Minibinder variants against the archaeal UPF0201 protein Mpt1_c12220

The binder covered a surface of the archaeal UPF0201 protein Mpt1_c12220 made up of a small, valine-rich helical patch, flanking lysines and a neighbouring loop with exposed hydrophobic side chains. It was an 83-residue helical minibinder that faced this surface with its second and third helices.

Target sequence: MVSVQITCPVYPSEDPEKVKDAILNIFPGASLETDDRWIRGEADTDKFYKLIRKQKILDSTRSMMFKGARGGRITLHLNKQVAVVGKISFTEPRTILGTITVTIECDDPEVLIDSIAPRTVDGEEV

Starting binder sequence: SAEMRRELAEIQALADEIERMLDSGGADLAEIARKLYELRQRLESFAFRADELDDKALDDAIIALFKRLEAFIGRYHEMEAQQ

On the target, Q81, V82, V84 and V85 formed the helical patch. K18, K54 and K87 supplied positive charge around it, and T95, I96 and L97 lay along the loop. All structures and binding changes described here came from computation, with nothing measured in the lab.

Each variant was built on the baseline, the best design up to that point, and compared with it. Swaps always refer to binder residues.

Variant 1. E44→F + D54→E. Binder E44, in helix 2, formed a salt bridge with target K18 and rested against V84 and V85, while the loop residue D54 only grazed target K54. Predicted binding was much weaker, and the swaps were dropped. The model could no longer place the binder reliably. Phenylalanine cannot pair with a lysine's charge as glutamate does, a plausible cause, although the two swaps were not separated.

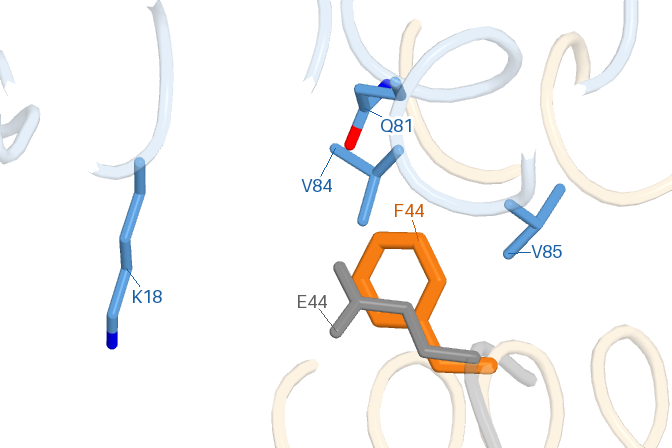
Close-up of E44→F near target K18, Q81, V84 and V85, with the old side chain in gray, the new one in orange and target residues in blue. Only one of the repeated predictions is pictured each time, with dashes for its possible hydrogen bonds; the discussion ignores those that don't recur across predictions.

Variant 2. D59→S + F66→Y. In helix 3, D59 lay against target K87 in a salt bridge, and F66 covered target Q81, V82 and V85. The pair was predicted to be severely damaging and was not kept. No dependable binding mode emerged. Serine removed a charge and tyrosine brought a hydroxyl to a largely nonpolar patch, so either could have been responsible.

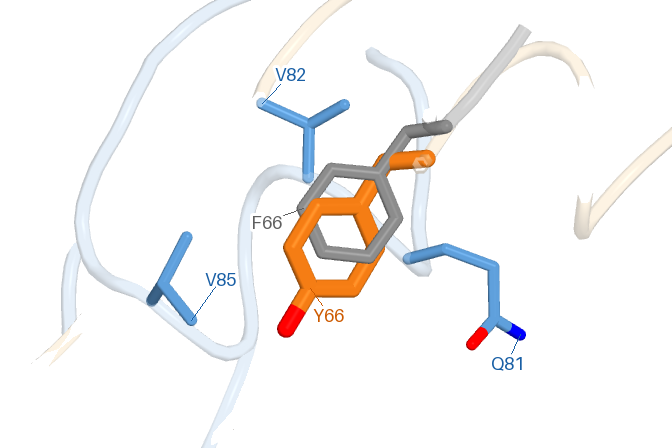
F66→Y beside target Q81, V82 and V85.

Variant 3. E44→W. This swap alone replaced the glutamate that paired with target K18 and touched V84 and V85. Predicted affinity decreased sharply, leaving the baseline unchanged. The binder's placement became uncertain. A large aromatic ring might seem a good match for valines, but it apparently could not make up for the lost charge pair, and it may have been too bulky.

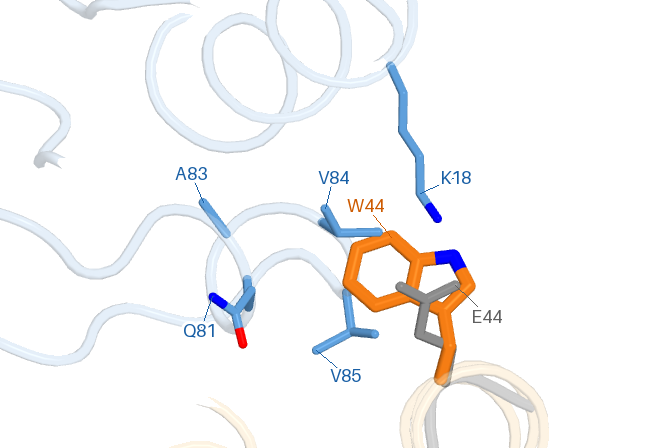
E44→W, overlaid on the baseline pose, with target K18, Q81, A83, V84 and V85.

Variant 4. D51→T + I63→N. D51, in helix 2, made salt bridges to target K54 and K87, and I63, in helix 3, leaned on target V82. Together the swaps were predicted to weaken binding greatly, and both were discarded. There was no trustworthy complex to inspect. One swap removed an acid between lysines and the other put a polar amide against a valine, and their costs could not be told apart.

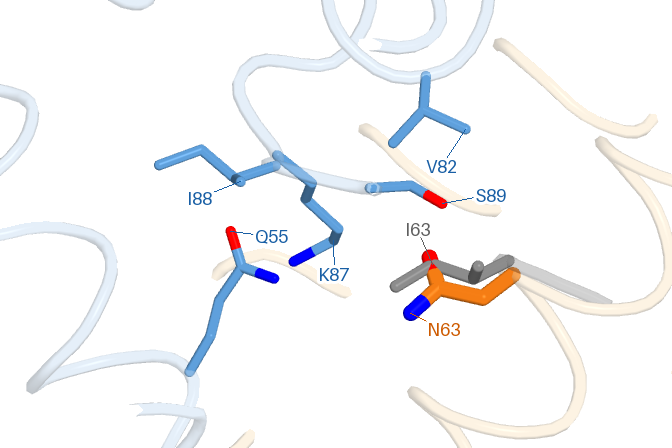
I63→N, superimposed on the baseline pose, among target Q55, V82, K87, I88 and S89.

Variant 5. F66→W + E70→K. F66 sat on target Q81, V82 and V85. One helical turn along, E70 hydrogen-bonded to target N79 and T95 and touched L97. Predicted binding was far weaker, so the baseline stood. The model settled on no clear arrangement. Tryptophan may have crowded the patch, and lysine, which cannot accept hydrogen bonds, could not have copied the glutamate's role.

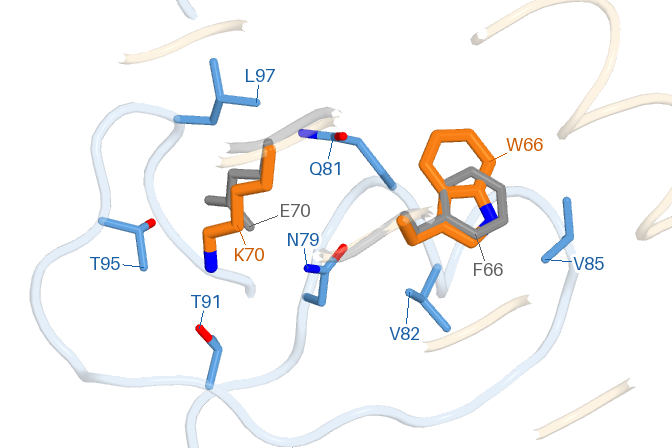
F66→W + E70→K, overlaid on the baseline pose, with target N79, Q81, V82, V85, T95 and L97.

Variant 6. D59→A. The aspartate that touched target K87 and paired with its charge was cut back to a methyl group. This was predicted to be highly damaging and was rejected. The binder lost its well-defined position. Since alanine generally suits a helix, the missing interaction with K87 was a likelier cause than a disturbed fold.

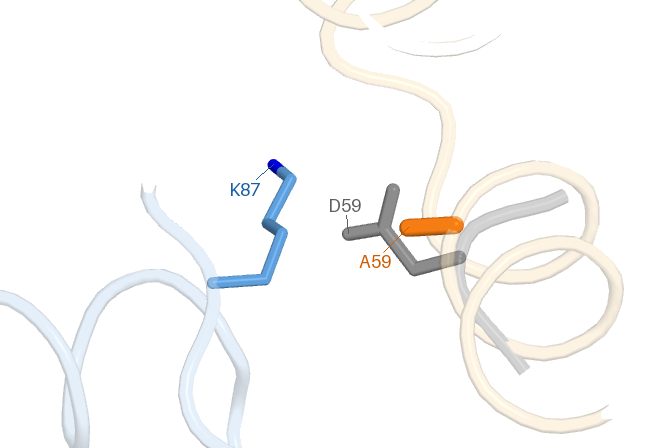
D59→A next to target K87.

Variant 7. A47→G. The methyl group of A47, in helix 2, rested on target V85. Removing it was predicted to strengthen binding, and this variant became the baseline. G47 only brushed target V85 and K87, but other binder residues shifted. F48 reached V84, D54 formed a salt bridge with target K54, and E70 exchanged its hydrogen bond to N79 for one to the I96 backbone. Glycine usually costs helix stability, but here it may have let the binder settle slightly differently.

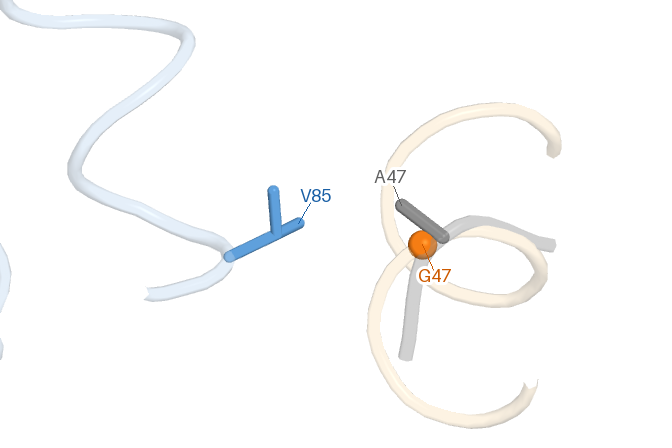
A47→G beside target V85.

Variant 8. D59→E. The salt-bridge partner of target K87 kept its charge and grew by one methylene. Predicted affinity decreased steeply, and D59 stayed. The complex could not be modelled with confidence. Taken with the alanine result, this suggested that the site needed the short reach of aspartate as well as a negative charge.

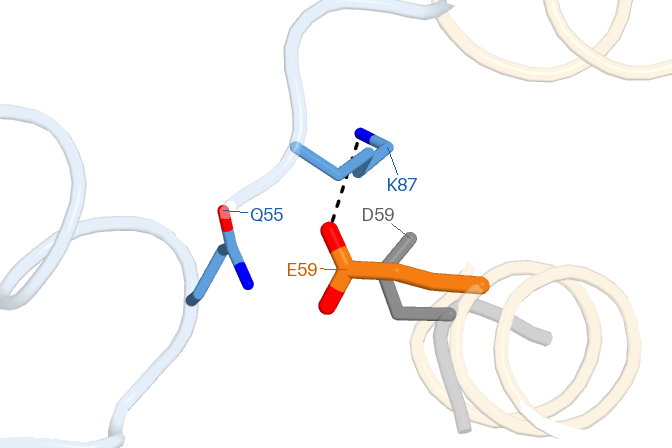
D59→E near target Q55 and K87.

Variant 9. E44→H + F66→T. In the baseline, E44 paired with target K18 and touched V84, while F66 spanned Q81, V82 and V85. The combination was predicted to weaken binding drastically and was set aside. No reliable docking remained. Histidine lacks the negative charge, and threonine is small and a poor helix former, so both sites may have suffered.

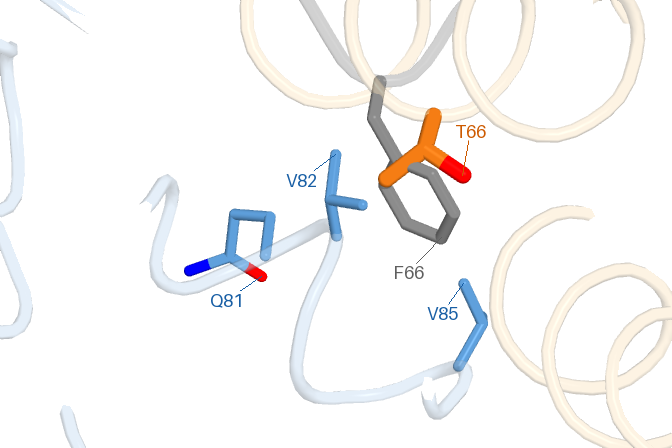
F66→T facing target Q81, V82 and V85.

Variant 10. E44→S + F48→L. E44 contacted target K18 and V84, and F48, a turn further along helix 2, lay across V84 and V85. Predicted binding was much weaker, and neither swap was retained. S44 had no salt bridge and only skimmed the valines, while L48 held V85 alone. Binder D54 also lost its salt bridge to target K54, and E70 its bond to the I96 backbone. The smaller side chains probably loosened the hold of helix 2, though their shares of the loss were unclear.

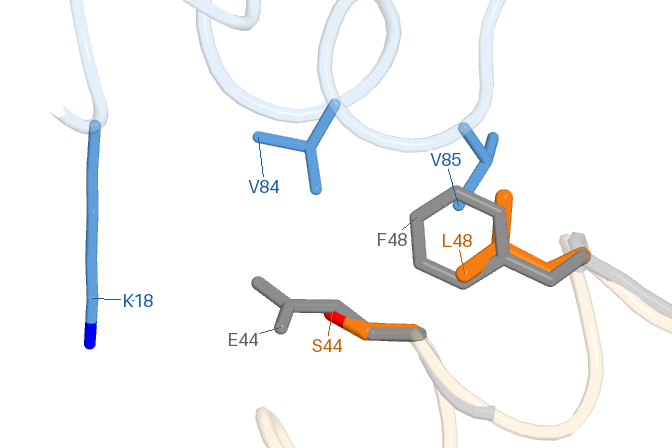
E44→S + F48→L with target K18, V84 and V85.

Variant 11. E44→H. Histidine was now the only change, replacing the glutamate that met target K18 and V84. The swap was predicted to be very damaging and was not adopted. The binder again had no convincing placement, so this swap did not need F66→T to disrupt the model. Aromatic and small polar replacements at position 44 all lacked the negative charge, which pointed to the K18 salt bridge as the common factor.

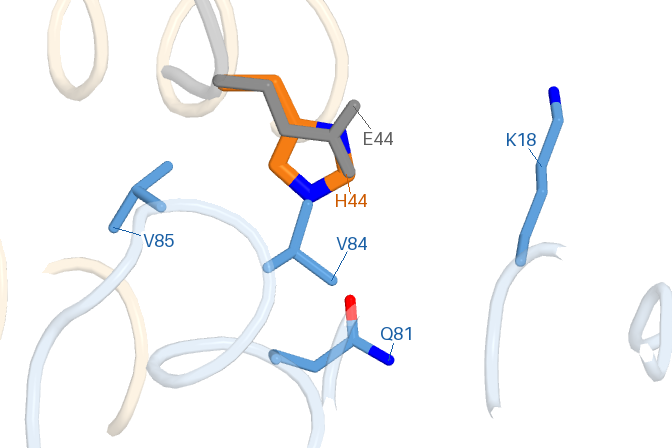
E44→H near target K18, Q81, V84 and V85.

Variant 12. I62→Q + E70→K. I62, in helix 3, made only glancing contact with target K87. E70 lay against target I96 and L97 and hydrogen-bonded to their backbone. Predicted affinity decreased by a wide margin, and the baseline was kept. The modelled orientation was unreliable. Backbone NH groups need an acceptor, so lysine was the likelier culprit, but E70→K was never tested alone.

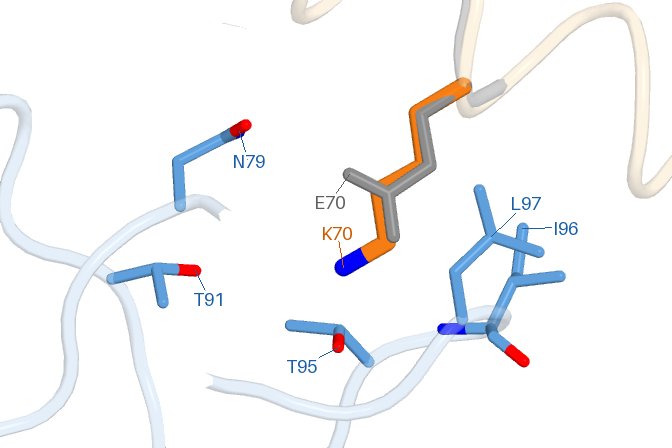
E70→K, laid over the baseline pose, with target N79, T91, T95, I96 and L97.

Variant 13. F66→M. The ring covering target Q81, V82 and V85 gave way to a flexible hydrophobic chain. This was predicted to weaken binding, and F66 remained. M66 kept those contacts and added V84. Binder I62 and I63 reached K87, and K67 hydrogen-bonded to S89. However, E70 lost its hold on I96, and the salt bridge from D54 to target K54 disappeared. The rigid ring may have seated the binder better, even though methionine touched more of the target.

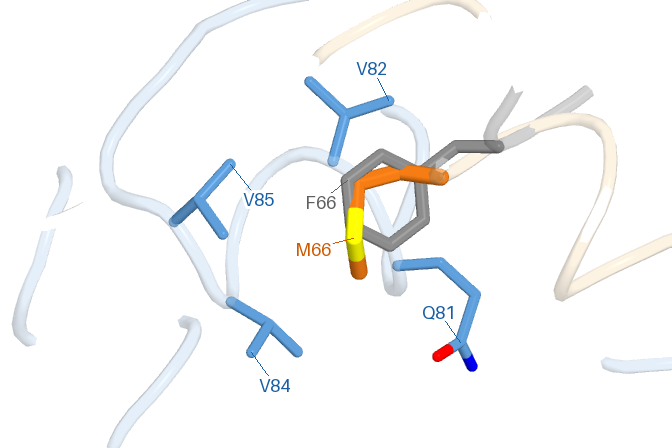
F66→M against target Q81, V82, V84 and V85.

Variant 14. R40→H. R40, in helix 2, sat close to target K18, placing like charges together. The swap was predicted to be strongly damaging and was abandoned. H40 hydrogen-bonded to target Q81, and E70 regained N79, but E70 lost its bonds to the I96 and L97 backbone and E44 left V84. Relieving an apparent repulsion seemed to matter less than the accompanying shifts elsewhere.

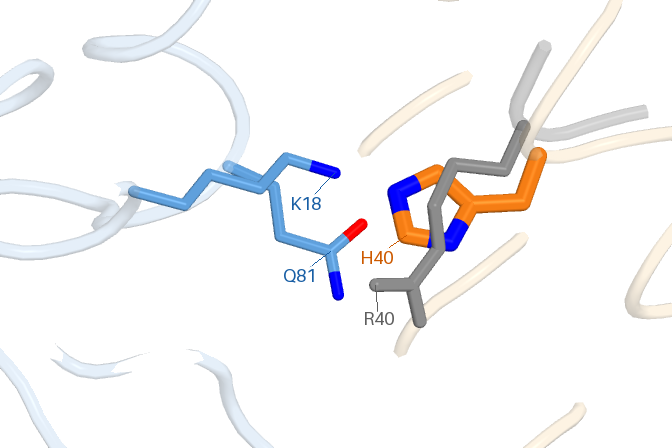
R40→H with target K18 and Q81.

Variant 15. A33→D + F48→K. Both positions were in helix 2, where A33 had no consistent contact with the target and F48 lay on V84 and V85. Predicted binding was stronger, and both swaps entered the baseline. D33 stayed clear of the target, while K48 still touched both valines, presumably through its aliphatic stem. E70 lost its bonds to the I96 and L97 backbone. The contacts did not explain the gain, and neither swap could be credited alone.

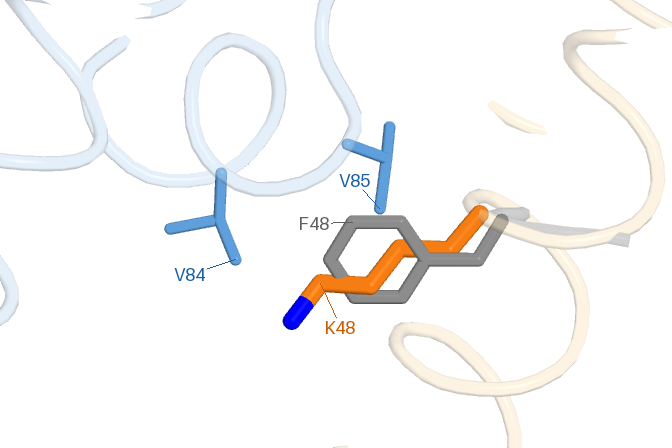
F48→K beside target V84 and V85.

Variant 16. L69→W + H77→W. Neither of these helix 3 residues had a lasting contact with the target. Predicted affinity increased greatly, and the pair was carried forward. W69 lay against target Q81 and L97, and W77 against I96 and L97. Binder R40 came to rest on Q81, while E70 gave up its bond to T95 and recovered those to the I96 and L97 backbone. The large rings probably buried hydrophobic loop surface beyond the reach of the old side chains, although their separate contributions were unknown.

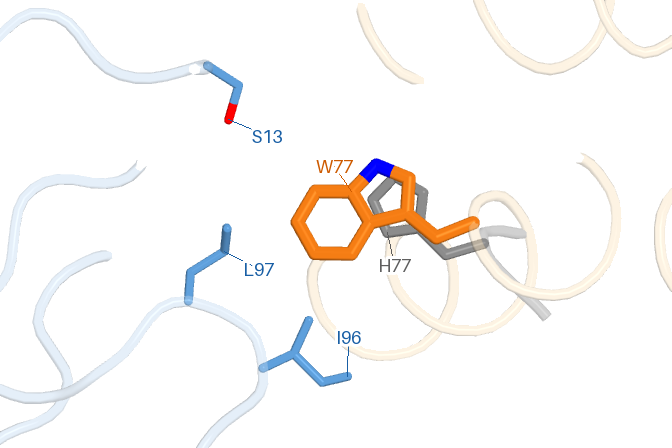
H77→W near target S13, I96 and L97.

Variant 17. F66→L + G74→A. F66 covered target Q81, V82 and V85, and G74, also in helix 3, just brushed I96. Predicted binding was weaker, so both swaps were left out. A74 made firmer contact with I96, but L66 no longer reached Q81. Binder R40 also left Q81, K48 left V85, and D54 no longer rested on target K54. New contacts with target K56, K87 and S89 apparently did not compensate. Losing the ring fitted the methionine result, though A74 may have contributed.

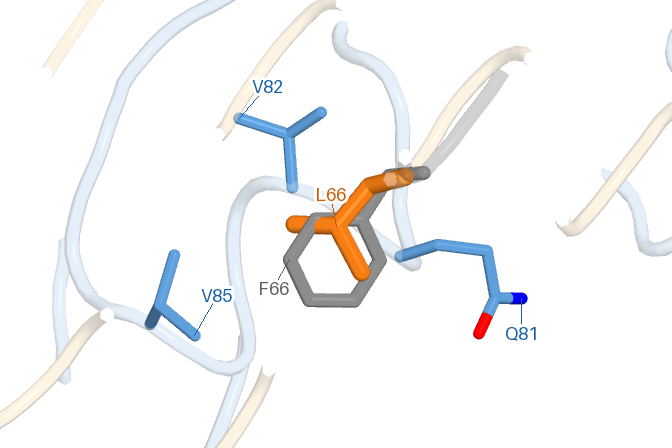
F66→L with target Q81, V82 and V85.

Variant 18. G47→A. This restored the starting residue where glycine made only faint contact with target V85. The swap was predicted to be tolerated, with essentially no change in binding, and the baseline kept G47. A47 and E44 both touched V85, and binder D54 traded its packing against target K54 for a backbone hydrogen bond to target K56. Glycine's earlier advantage thus seemed to depend on the rest of the design.

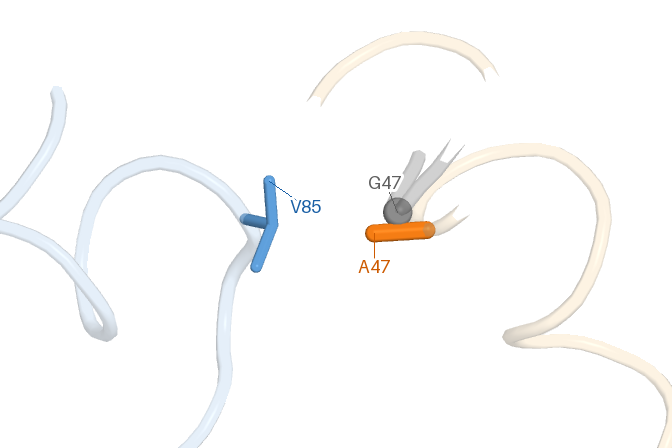
G47→A beside target V85.

The best design overall was variant 16, which carried A33→D + A47→G + F48→K + L69→W + H77→W. Its predicted binding was much stronger than that of the starting design, and its interface was modelled with confidence.

Final binder sequence: SAEMRRELAEIQALADEIERMLDSGGADLAEIDRKLYELRQRLESFGKRADELDDKALDDAIIALFKRWEAFIGRYWEMEAQQ

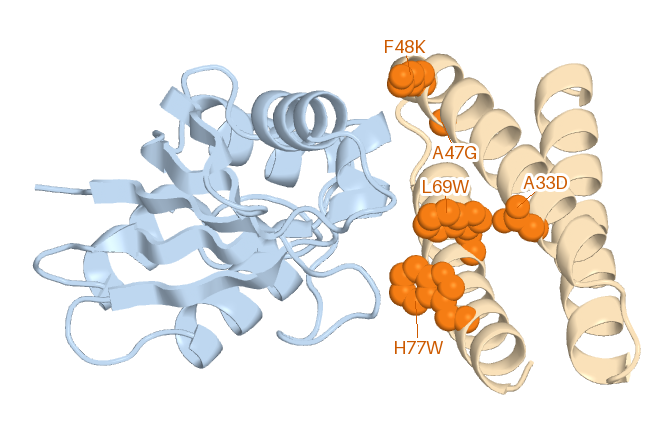
The whole final complex, with the target in pale blue, the binder in pale orange and side chains that differ from the start as orange spheres.

Against this target, the predictions favored acidic side chains facing the lysines around a hydrophobic centre. The clearest cases were binder E44, opposite target K18, and D59, opposite K87, where even glutamate was a poor substitute. D51 paired with target K54 and K87, and D54 with K54, though neither was changed on its own. At the centre, phenylalanine was the preferred residue at binder position 66, over target Q81, V82 and V85, with I63 alongside on V82 and S89. The largest predicted gain came from tryptophans at 69 and 77 together, covering target Q81, I96 and L97. Between them, E70 offered a hydrogen-bond acceptor to the loop backbone.

Near target V85, glycine and alanine both served at position 47 in the final setting, and position 48 did not need an aromatic ring. The predictions argued against removing the charge at 44 or 59, replacing F66, exchanging R40 for histidine and, on the evidence of paired swaps only, putting lysine at 70.